Side-chain replacements in a minibinder against the molybdopterin synthase catalytic subunit

Target, molybdopterin synthase catalytic subunit: MPRIHVQVQTEPFDPTHESTLLLAGHPDVGAMASFVGLVRGDGGLCSMELEHYPGMTESMMTRIAESAVSRFGLLGCTIIHRVGRLTVGAPIVLVLCTAAHRGTAFAAVEFVMDWLKSRAPFWKKEEFSDGRIQWVQPREQDAHSLQRWEDGQGDSPGIASPSSPAPPSKAE

Starting binder, 64 residues: MVIELASKGDRVLDLGFFDDVDDDTEYWLFVRDKKTGKILAAVPKVSRRDLEKAIEKVKRRYGL

This is the structural model for those sequences.
């Protein structure tokens, strides 16, 4: 049975402890790949404060892990993401993937990280050394794309947002 | 995906859903404080059938 562990937390994670948990009782694992993302100081960034969307963020992370397990035949996948206030250099995300072979494990980590960066919903405030503060909202472009359905020029409902934004677009 | 449905004063109502889900799409409603970014309330796993009613209830409770 593939082992999946997904967590959003304010506390630091321990990659060695998480690796031990993921490897326990899995004699068929031939490789484990890991990634630790860190807060970078590019552009004068000093710190950030992260919030997630409780329940929803965890569900998306779980879907990403499940997709990775299915796509790559993983034996295990751990994703831990931090929230709260993080300074430059702080670890922010841990991804572990276990598989029979190293190429699979590495590819899976890259897949998970690409999807986390693009699909996991977080709301964040970035603070810079020159005193600038920048609020970053998730998927602002997607919200604008859906507004045409909410302004009464949308599909069949004619009213209200709840009916309009439900179906995903079959965009090319 | 998360989109803003309504705002009044410092309160924002956000709608969350996954854009690659089938006919059984599950929705989340979030009330967010605009100034602090904190999530004040969440209504998880709302069906499409119940969504409009859930939105109305949240709007009444939080003055949106």
């Amino acid at each position: 049975m593939p082992r999946i562990h997904v967590q959003v937390q304010t506390e630091p994670f321990d990659p060695t402890h998480e690796s031990t948990l993921l490897l326990a009782g899995h004699p068929d694992v031939g490789a484990m790949a890991s990634f630790v993302g860190l807060v970078r100081g590019d552009g004068g960034l000093c710190s950030m404060e992260l919030e997630h969307y409780p329940g929803m963020t965890e569900s998306m992370m779980t879907r990403i892990a499940e997709s990775a397990v299915s796509r790559f035949g993983l034996l295990g996948c751990t994703i831990i993401h931090r929230v709260g206030r993080l300074t430059v250099g702080a670890p922010i995300v841990l991804v572990l993937c276990t598989a029979a072979h190293r190429g699979t494990a590495f590819a899976a980590v890259e897949f998970v990280m690409d999807w986390l960066k693009s699909r996991a919903p977080f709301w964040k405030k970035e603070e810079f050394s020159d005193g600038r503060i920048q609020w970053v909202q998730p998927r602002e472009q997607d919200a604008h794309s859906l507004q045409r359905w909410e302004d009464g020029q949308g599909d069949s409902p004619g009213i209200a947002s709840p009916s309009s934004p439900a179906p995903p677009s079959k965009a090319e | 995906m998360v989109i803003e449905l309504a705002s009044k004063g410092d309160r924002v109502l956000d709608l969350g859903f996954f854009d690659d889900v089938d006919d059984d799409t599950e929705y989340w409603l979030f009330v967010r404080d605009k100034k602090t970014g904190k999530i004040l309330a969440a209504v998880p796993k709302v069906s499409r059938r119940d969504l409009e009613k859930a939105i109305e209830k949240v709007k009444r409770r939080y003055g949106l």

The binder's strands and loops lay against a target loop bearing Tyr53 and Pro54, the following helix with Met56, Ser59, Met60 and Arg63, and nearby strand residues Glu51 and Trp123. All structures were predicted, and all effects on binding were computed from them rather than measured. Each trial altered the best binder so far, called the template.

Trial 1. Met1Ser and Arg48Met were made together. Met1, in the first strand, grazed target Met56, while helical Arg48 had no stable partner. Predicted affinity was essentially unchanged, and the template stayed. The binder shifted, and its Glu26 reached target Ser59 and Arg63, but contacts lost elsewhere may have offset this.

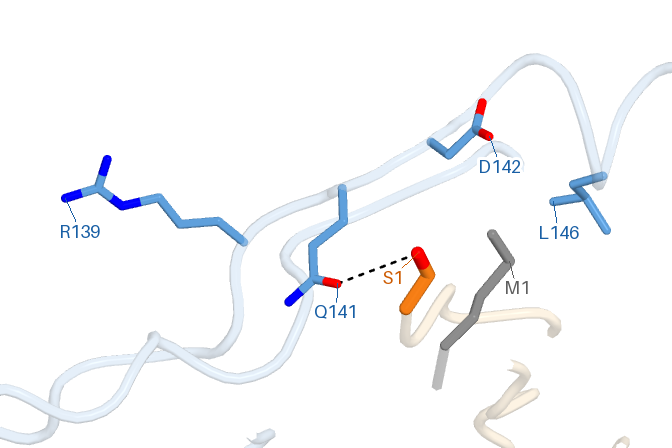
Met1Ser near target Arg139, Gln141, Asp142 and Leu146, with the old side chain gray, the new one orange and target residues blue. Throughout, dashed lines are the polar contacts of just the one model drawn; the description keeps to bonds found in a majority of the models.

Trial 2. Phe18Trp was paired with Phe30Met. Loop residue Phe18 had rested on target Met56, Ser59, Met60 and Arg63, and Phe30, in the third strand, on Tyr53, Pro54 and Met56. The pair was predicted to diminish binding and was dropped. No reliable pose emerged; either extra bulk at 18 or the missing ring at 30 could have been responsible.

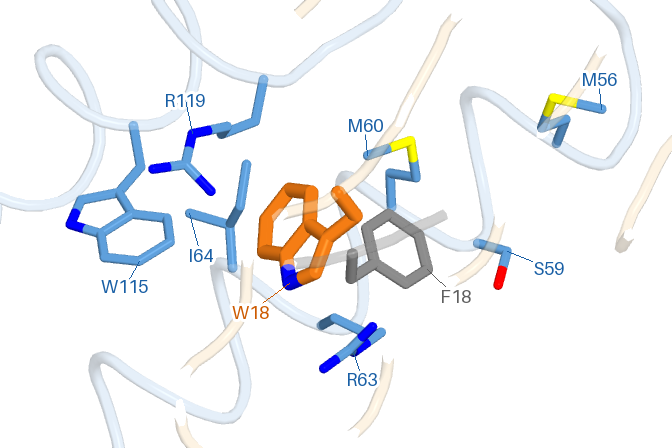
Phe18Trp beside target Met56, Ser59, Met60 and Arg63.

Trial 3. Val21Ala and Lys38Ala shortened two loop residues. Val21 had no lasting target contact, whereas Lys38 formed salt bridges with target Glu49 and Glu51. The variant ranked level with the template, which was retained. The pose moved and neither alanine engaged the target, suggesting that those bridges were dispensable.

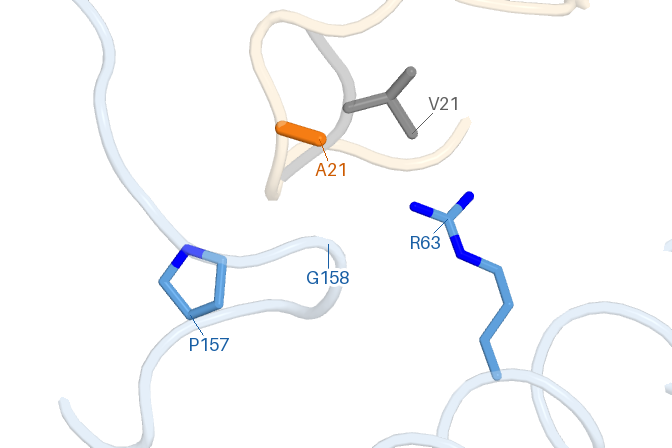
Val21Ala near target Arg63, Pro157 and Gly158, with the old binder overlaid on the new pose.

Trial 4. Asp20Glu lengthened a loop residue that brushed target Arg63. Predicted binding held steady, and the replacement was not kept. In a shifted pose, the glutamate merely skimmed target Ala160 and Ser161, apparently trading one marginal contact for another.

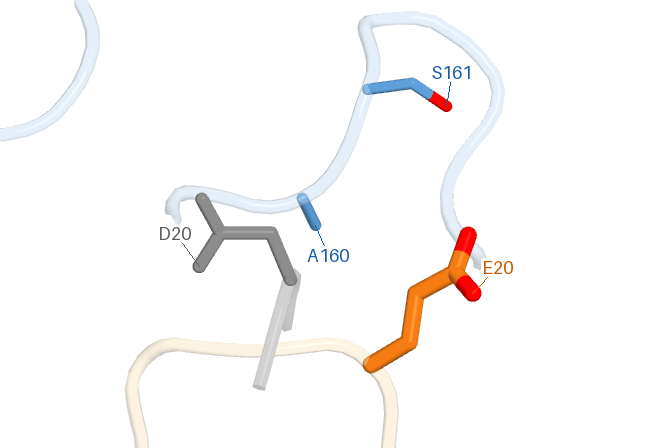
Asp20Glu near target Ala160 and Ser161, with the old binder overlaid on the new pose.

Trial 5. Glu52Asp shortened a helical residue with no consistent target partner. The ranking did not move, so the template stood. The aspartate preserved the charge and likewise stayed clear of the target.

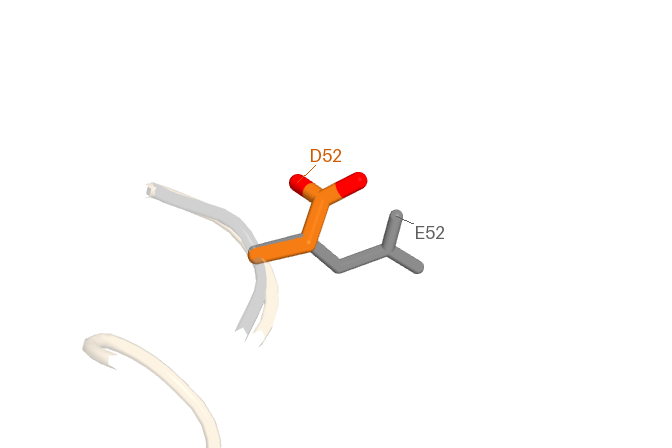
Glu52Asp, overlaid on the new pose, with no target residue close enough to draw.

Trial 6. Val2Ile enlarged a first-strand residue lying against target Tyr53 and Met56. Predicted affinity stayed about the same, and valine remained. Isoleucine kept both contacts and reached target Pro121 as the binder shifted, so either branched hydrophobic residue seemed to fit.

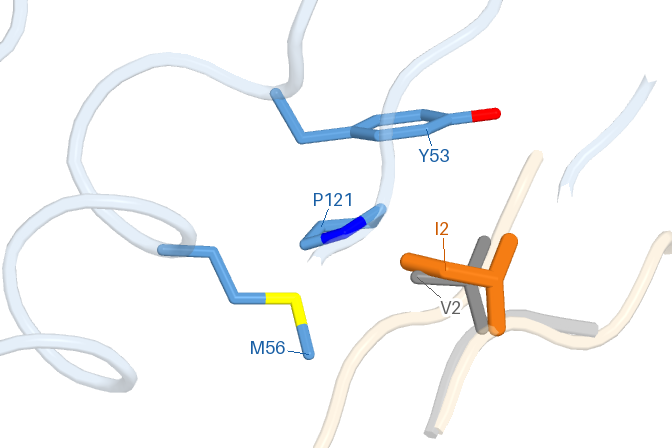
Val2Ile with target Tyr53, Met56 and Pro121, the old binder overlaid on the new pose.

Trial 7. Asp20Glu was combined with Gly37Lys. Both sat in loops, Asp20 just reaching target Arg63 and Gly37 lightly touching Glu51 and Trp123. The pair was predicted to boost binding and entered the template. Glu20 had no stable contact, but Lys37 lay against target Glu51, Trp123 and Trp135. The pose shifted, and binder Arg32 gained a hydrogen bond to target Tyr53. Since Asp20Glu alone had been neutral, lysine was the likely contributor: its long aliphatic stem suits tryptophan rings, and its charge complements glutamate.

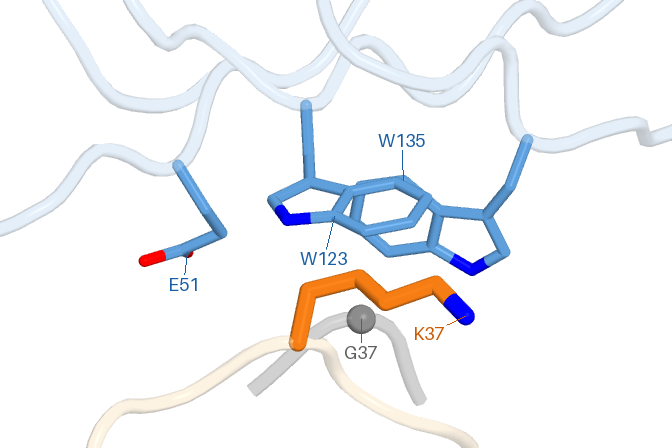
Gly37Lys beside target Glu51, Trp123 and Trp135.

Trial 8. Asp14Tyr and Ile39Tyr introduced two aromatic rings. Asp14, in the second strand, had touched and hydrogen-bonded to target Tyr53, while loop residue Ile39 contacted Tyr53 and Pro54. Predicted affinity fell sharply, and both were discarded. With no dependable pose, a lost hydrogen bond and crowding around target Tyr53 remained equally plausible causes.

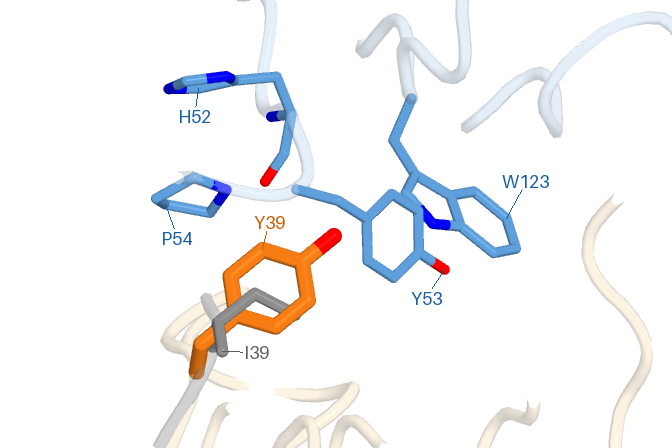
Ile39Tyr, overlaid on the earlier pose, near target His52, Tyr53, Pro54 and Trp123.

Trial 9. Glu52Asp was tried on the updated template, where Glu52 still lacked a steady partner. The variant ranked about the same and was set aside. Asp52 formed a salt bridge with target Lys170, near the chain's end, but this peripheral pairing seemed to add little.

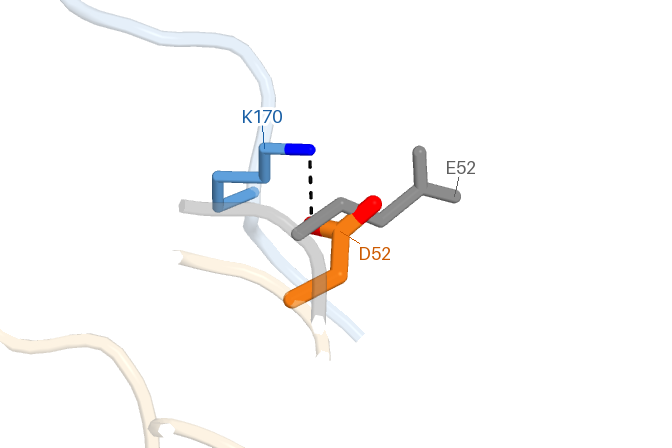
Glu52Asp with target Lys170.

Trial 10. Phe30Val accompanied Arg48His. Phe30 had covered target Tyr53 and Met56, and Arg48 had no regular contact. The variant was predicted to bind far more weakly and was rejected. It could not be placed with confidence. Loss of the ring was the stronger suspect, given that position 48 had tolerated methionine, although the replacements were not separated.

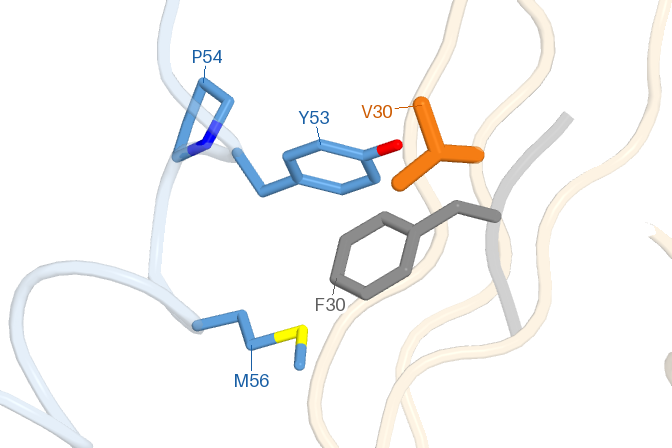
Phe30Val near target Tyr53, Pro54 and Met56.

Trial 11. Val2Ile was paired with Ile39Val. Val2 had contacted target Tyr53 and Met56, and Ile39 target Tyr53 and Pro54. Predicted affinity rose, and both were carried forward. Each new residue kept the same partners, so the contacts did not explain the gain. The earlier neutrality of Val2Ile hinted at a better fit for Val39, but that replacement was never tested alone.

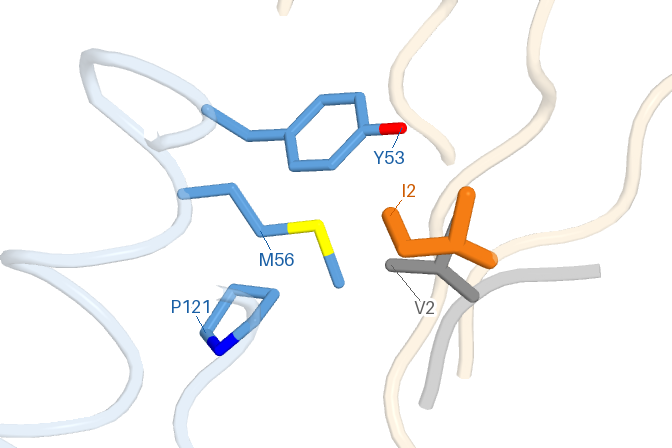
Val2Ile beside target Tyr53, Met56 and Pro121.

Trial 12. Trp28Leu and Arg32Lys altered the third strand. Trp28 had lain over target Gly55, Met56 and Ser59, while Arg32 hydrogen-bonded to Tyr53 and leaned on Trp123. The variant ranked far worse, leaving the template in place. Its pose was uncertain. Leucine offers less flat surface than tryptophan, and lysine lacks arginine's planar guanidinium group, so either loss might have mattered.

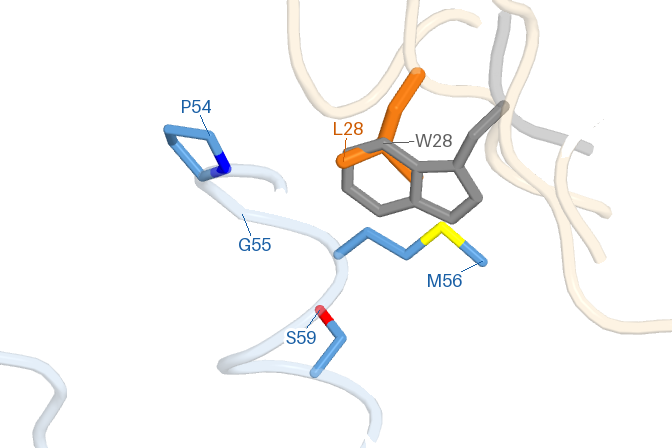
Trp28Leu near target Pro54, Gly55, Met56 and Ser59.

Trial 13. Phe18Tyr was made with Lys35Arg. Phe18 had touched target Met56, Ser59, Met60, Arg63 and Ile159, and the backbone of loop residue Lys35 hydrogen-bonded to target Trp135. The variant was predicted to bind more weakly and was not adopted. Arg35 preserved the backbone bond. Tyr18 hydrogen-bonded to target Ser59 and the Met60 backbone but lost Met56 and Ile159, perhaps a poor exchange of hydrophobic packing for polar contacts.

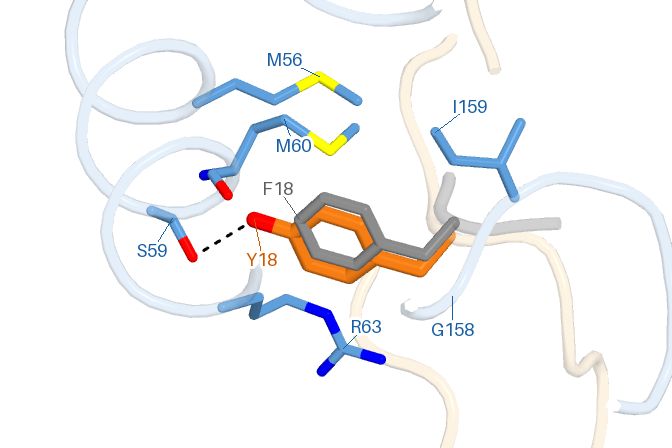
Phe18Tyr with target Met56, Ser59, Met60, Arg63 and Ile159.

Trial 14. Phe30Ala removed the ring that spanned target Tyr53 and Met56. Predicted affinity fell steeply, and phenylalanine stayed. Alanine reached only Tyr53, and the binder shifted, bringing its Ile2 against target Pro121. This single replacement suggested that the ring's coverage of Met56 was important, consistent with the earlier variants at position 30.

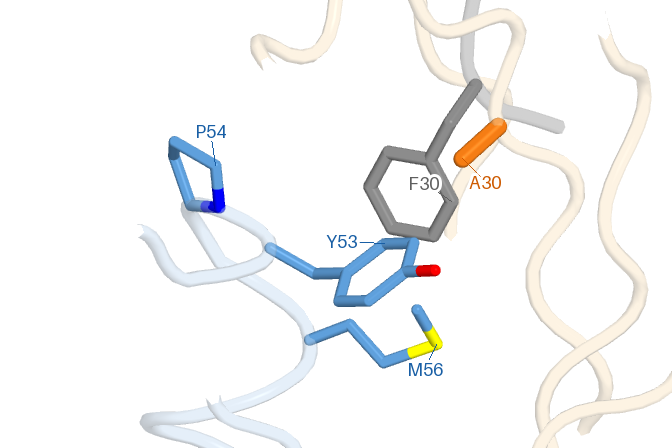
Phe30Ala near target Tyr53, Pro54 and Met56.

Trial 15. Ile2Val was combined with Lys35Glu. Ile2 had rested on target Tyr53 and Met56, and Lys35 bonded through its backbone to Trp135. Predicted binding was about equal, so the template was retained. All these contacts survived. The charge reversal was probably tolerated because position 35 engaged the target through its main chain.

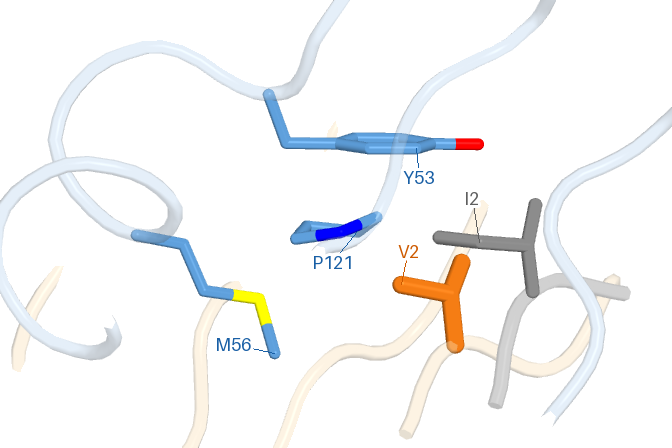
Ile2Val beside target Tyr53, Met56 and Pro121.

Trial 16. Phe18Gly and Phe30Trp removed one ring and enlarged another. Phe18 had contacted the target helix and Ile159, and Phe30 target Tyr53 and Met56. The pair was predicted to diminish binding greatly and was dropped. No trustworthy pose was found. Glycine may have left the helix uncovered, or tryptophan may have overfilled its site.

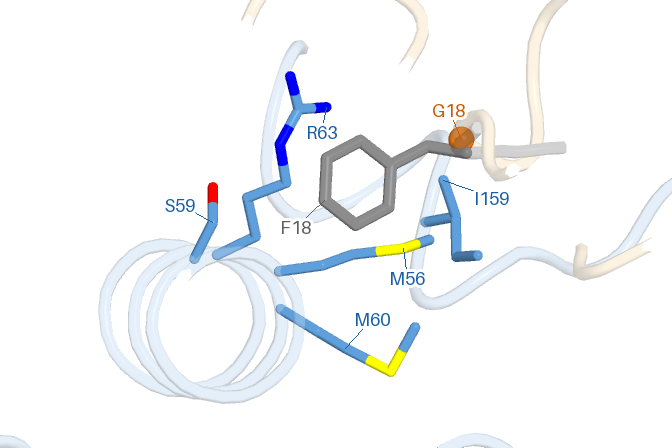
Phe18Gly, overlaid on the earlier pose, near target Met56, Ser59, Met60, Arg63 and Ile159.

Trial 17. Arg32Glu reversed the charge of the residue that hydrogen-bonded to target Tyr53 and lay on Trp123. It ranked much worse, and arginine was kept. Glutamate only grazed those residues, and in the shifted pose binder Asp14 lost target Tyr53 while binder Lys35 lost its bond to target Trp135. Arginine's reach and positive, flat head probably supported this whole group of contacts.

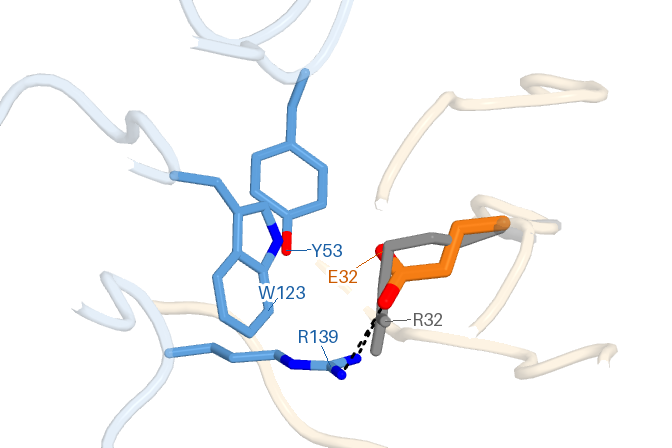
Arg32Glu near target Tyr53, Trp123 and Arg139, with the old binder overlaid on the new pose.

Trial 18. Phe18Val reduced the side chain touching target Met56, Ser59, Met60, Arg63 and Ile159. The variant was predicted to bind more tightly and became the template. Valine kept Met56, Ser59 and Met60 and formed a backbone-to-backbone hydrogen bond with target Ala160, while binder Met1 gained target Ala160, Ser161 and Pro162. A compact hydrophobic residue plausibly covered the helix while letting the target's tail approach, which the aromatic rings and glycine may not have achieved.

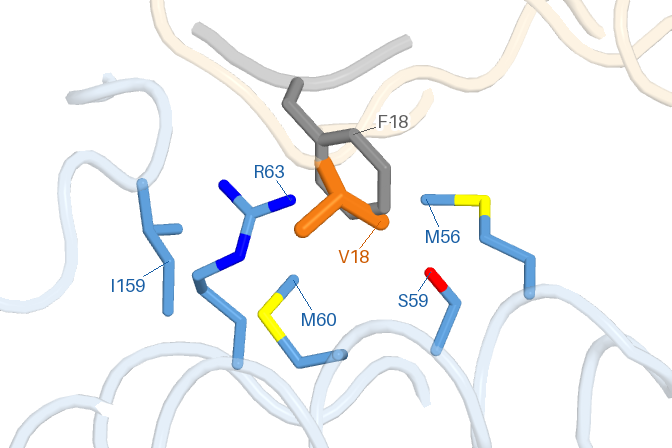
Phe18Val with target Met56, Ser59, Met60, Arg63 and Ile159.

The best design carried Val2Ile, Phe18Val, Asp20Glu, Gly37Lys and Ile39Val. It ranked far better than the start, and its interface was predicted with confidence.

Final binder: MIIELASKGDRVLDLGFVDEVDDDTEYWLFVRDKKTKKVLAAVPKVSRRDLEKAIEKVKRRYGL

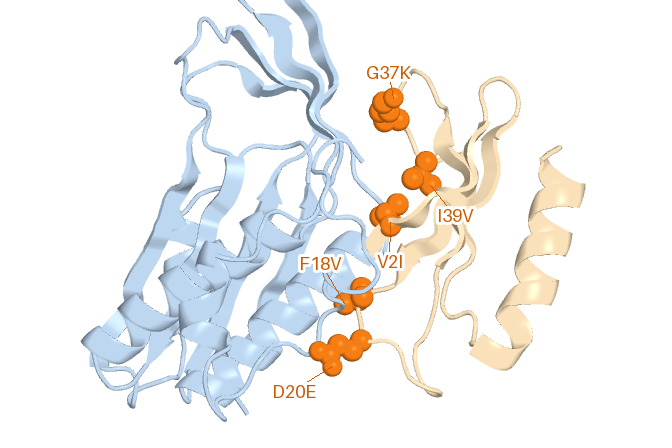
The final complex, with the target pale blue, the binder pale orange and side chains that differ from the start as orange spheres.

The predictions favored a hydrophobic face over target Tyr53 through Met60, centered on binder Phe30 and flanked by Trp28, valine or isoleucine at 2, and valine at 18 and probably 39. They also favored Arg32 bridging target Tyr53 and Trp123, and a long, positive residue at 37 against target Glu51, Trp123 and Trp135. Binder Asp14 supplied another hydrogen bond to target Tyr53, although its contribution, like that of Trp28, was never isolated. Backbone bonds from binder positions 18 and 20 to target Ala160 and Gly158 extended the final interface, though this glycine- and proline-rich tail may be flexible.

The clearest things to avoid were removing the ring at binder position 30 and making 32 acidic. Larger aromatics at 14, 18, 30 or 39 appeared only in paired replacements, all of which lowered predicted affinity. Peripheral salt bridges, such as those from binder positions 38 and 52, seemed to count for little.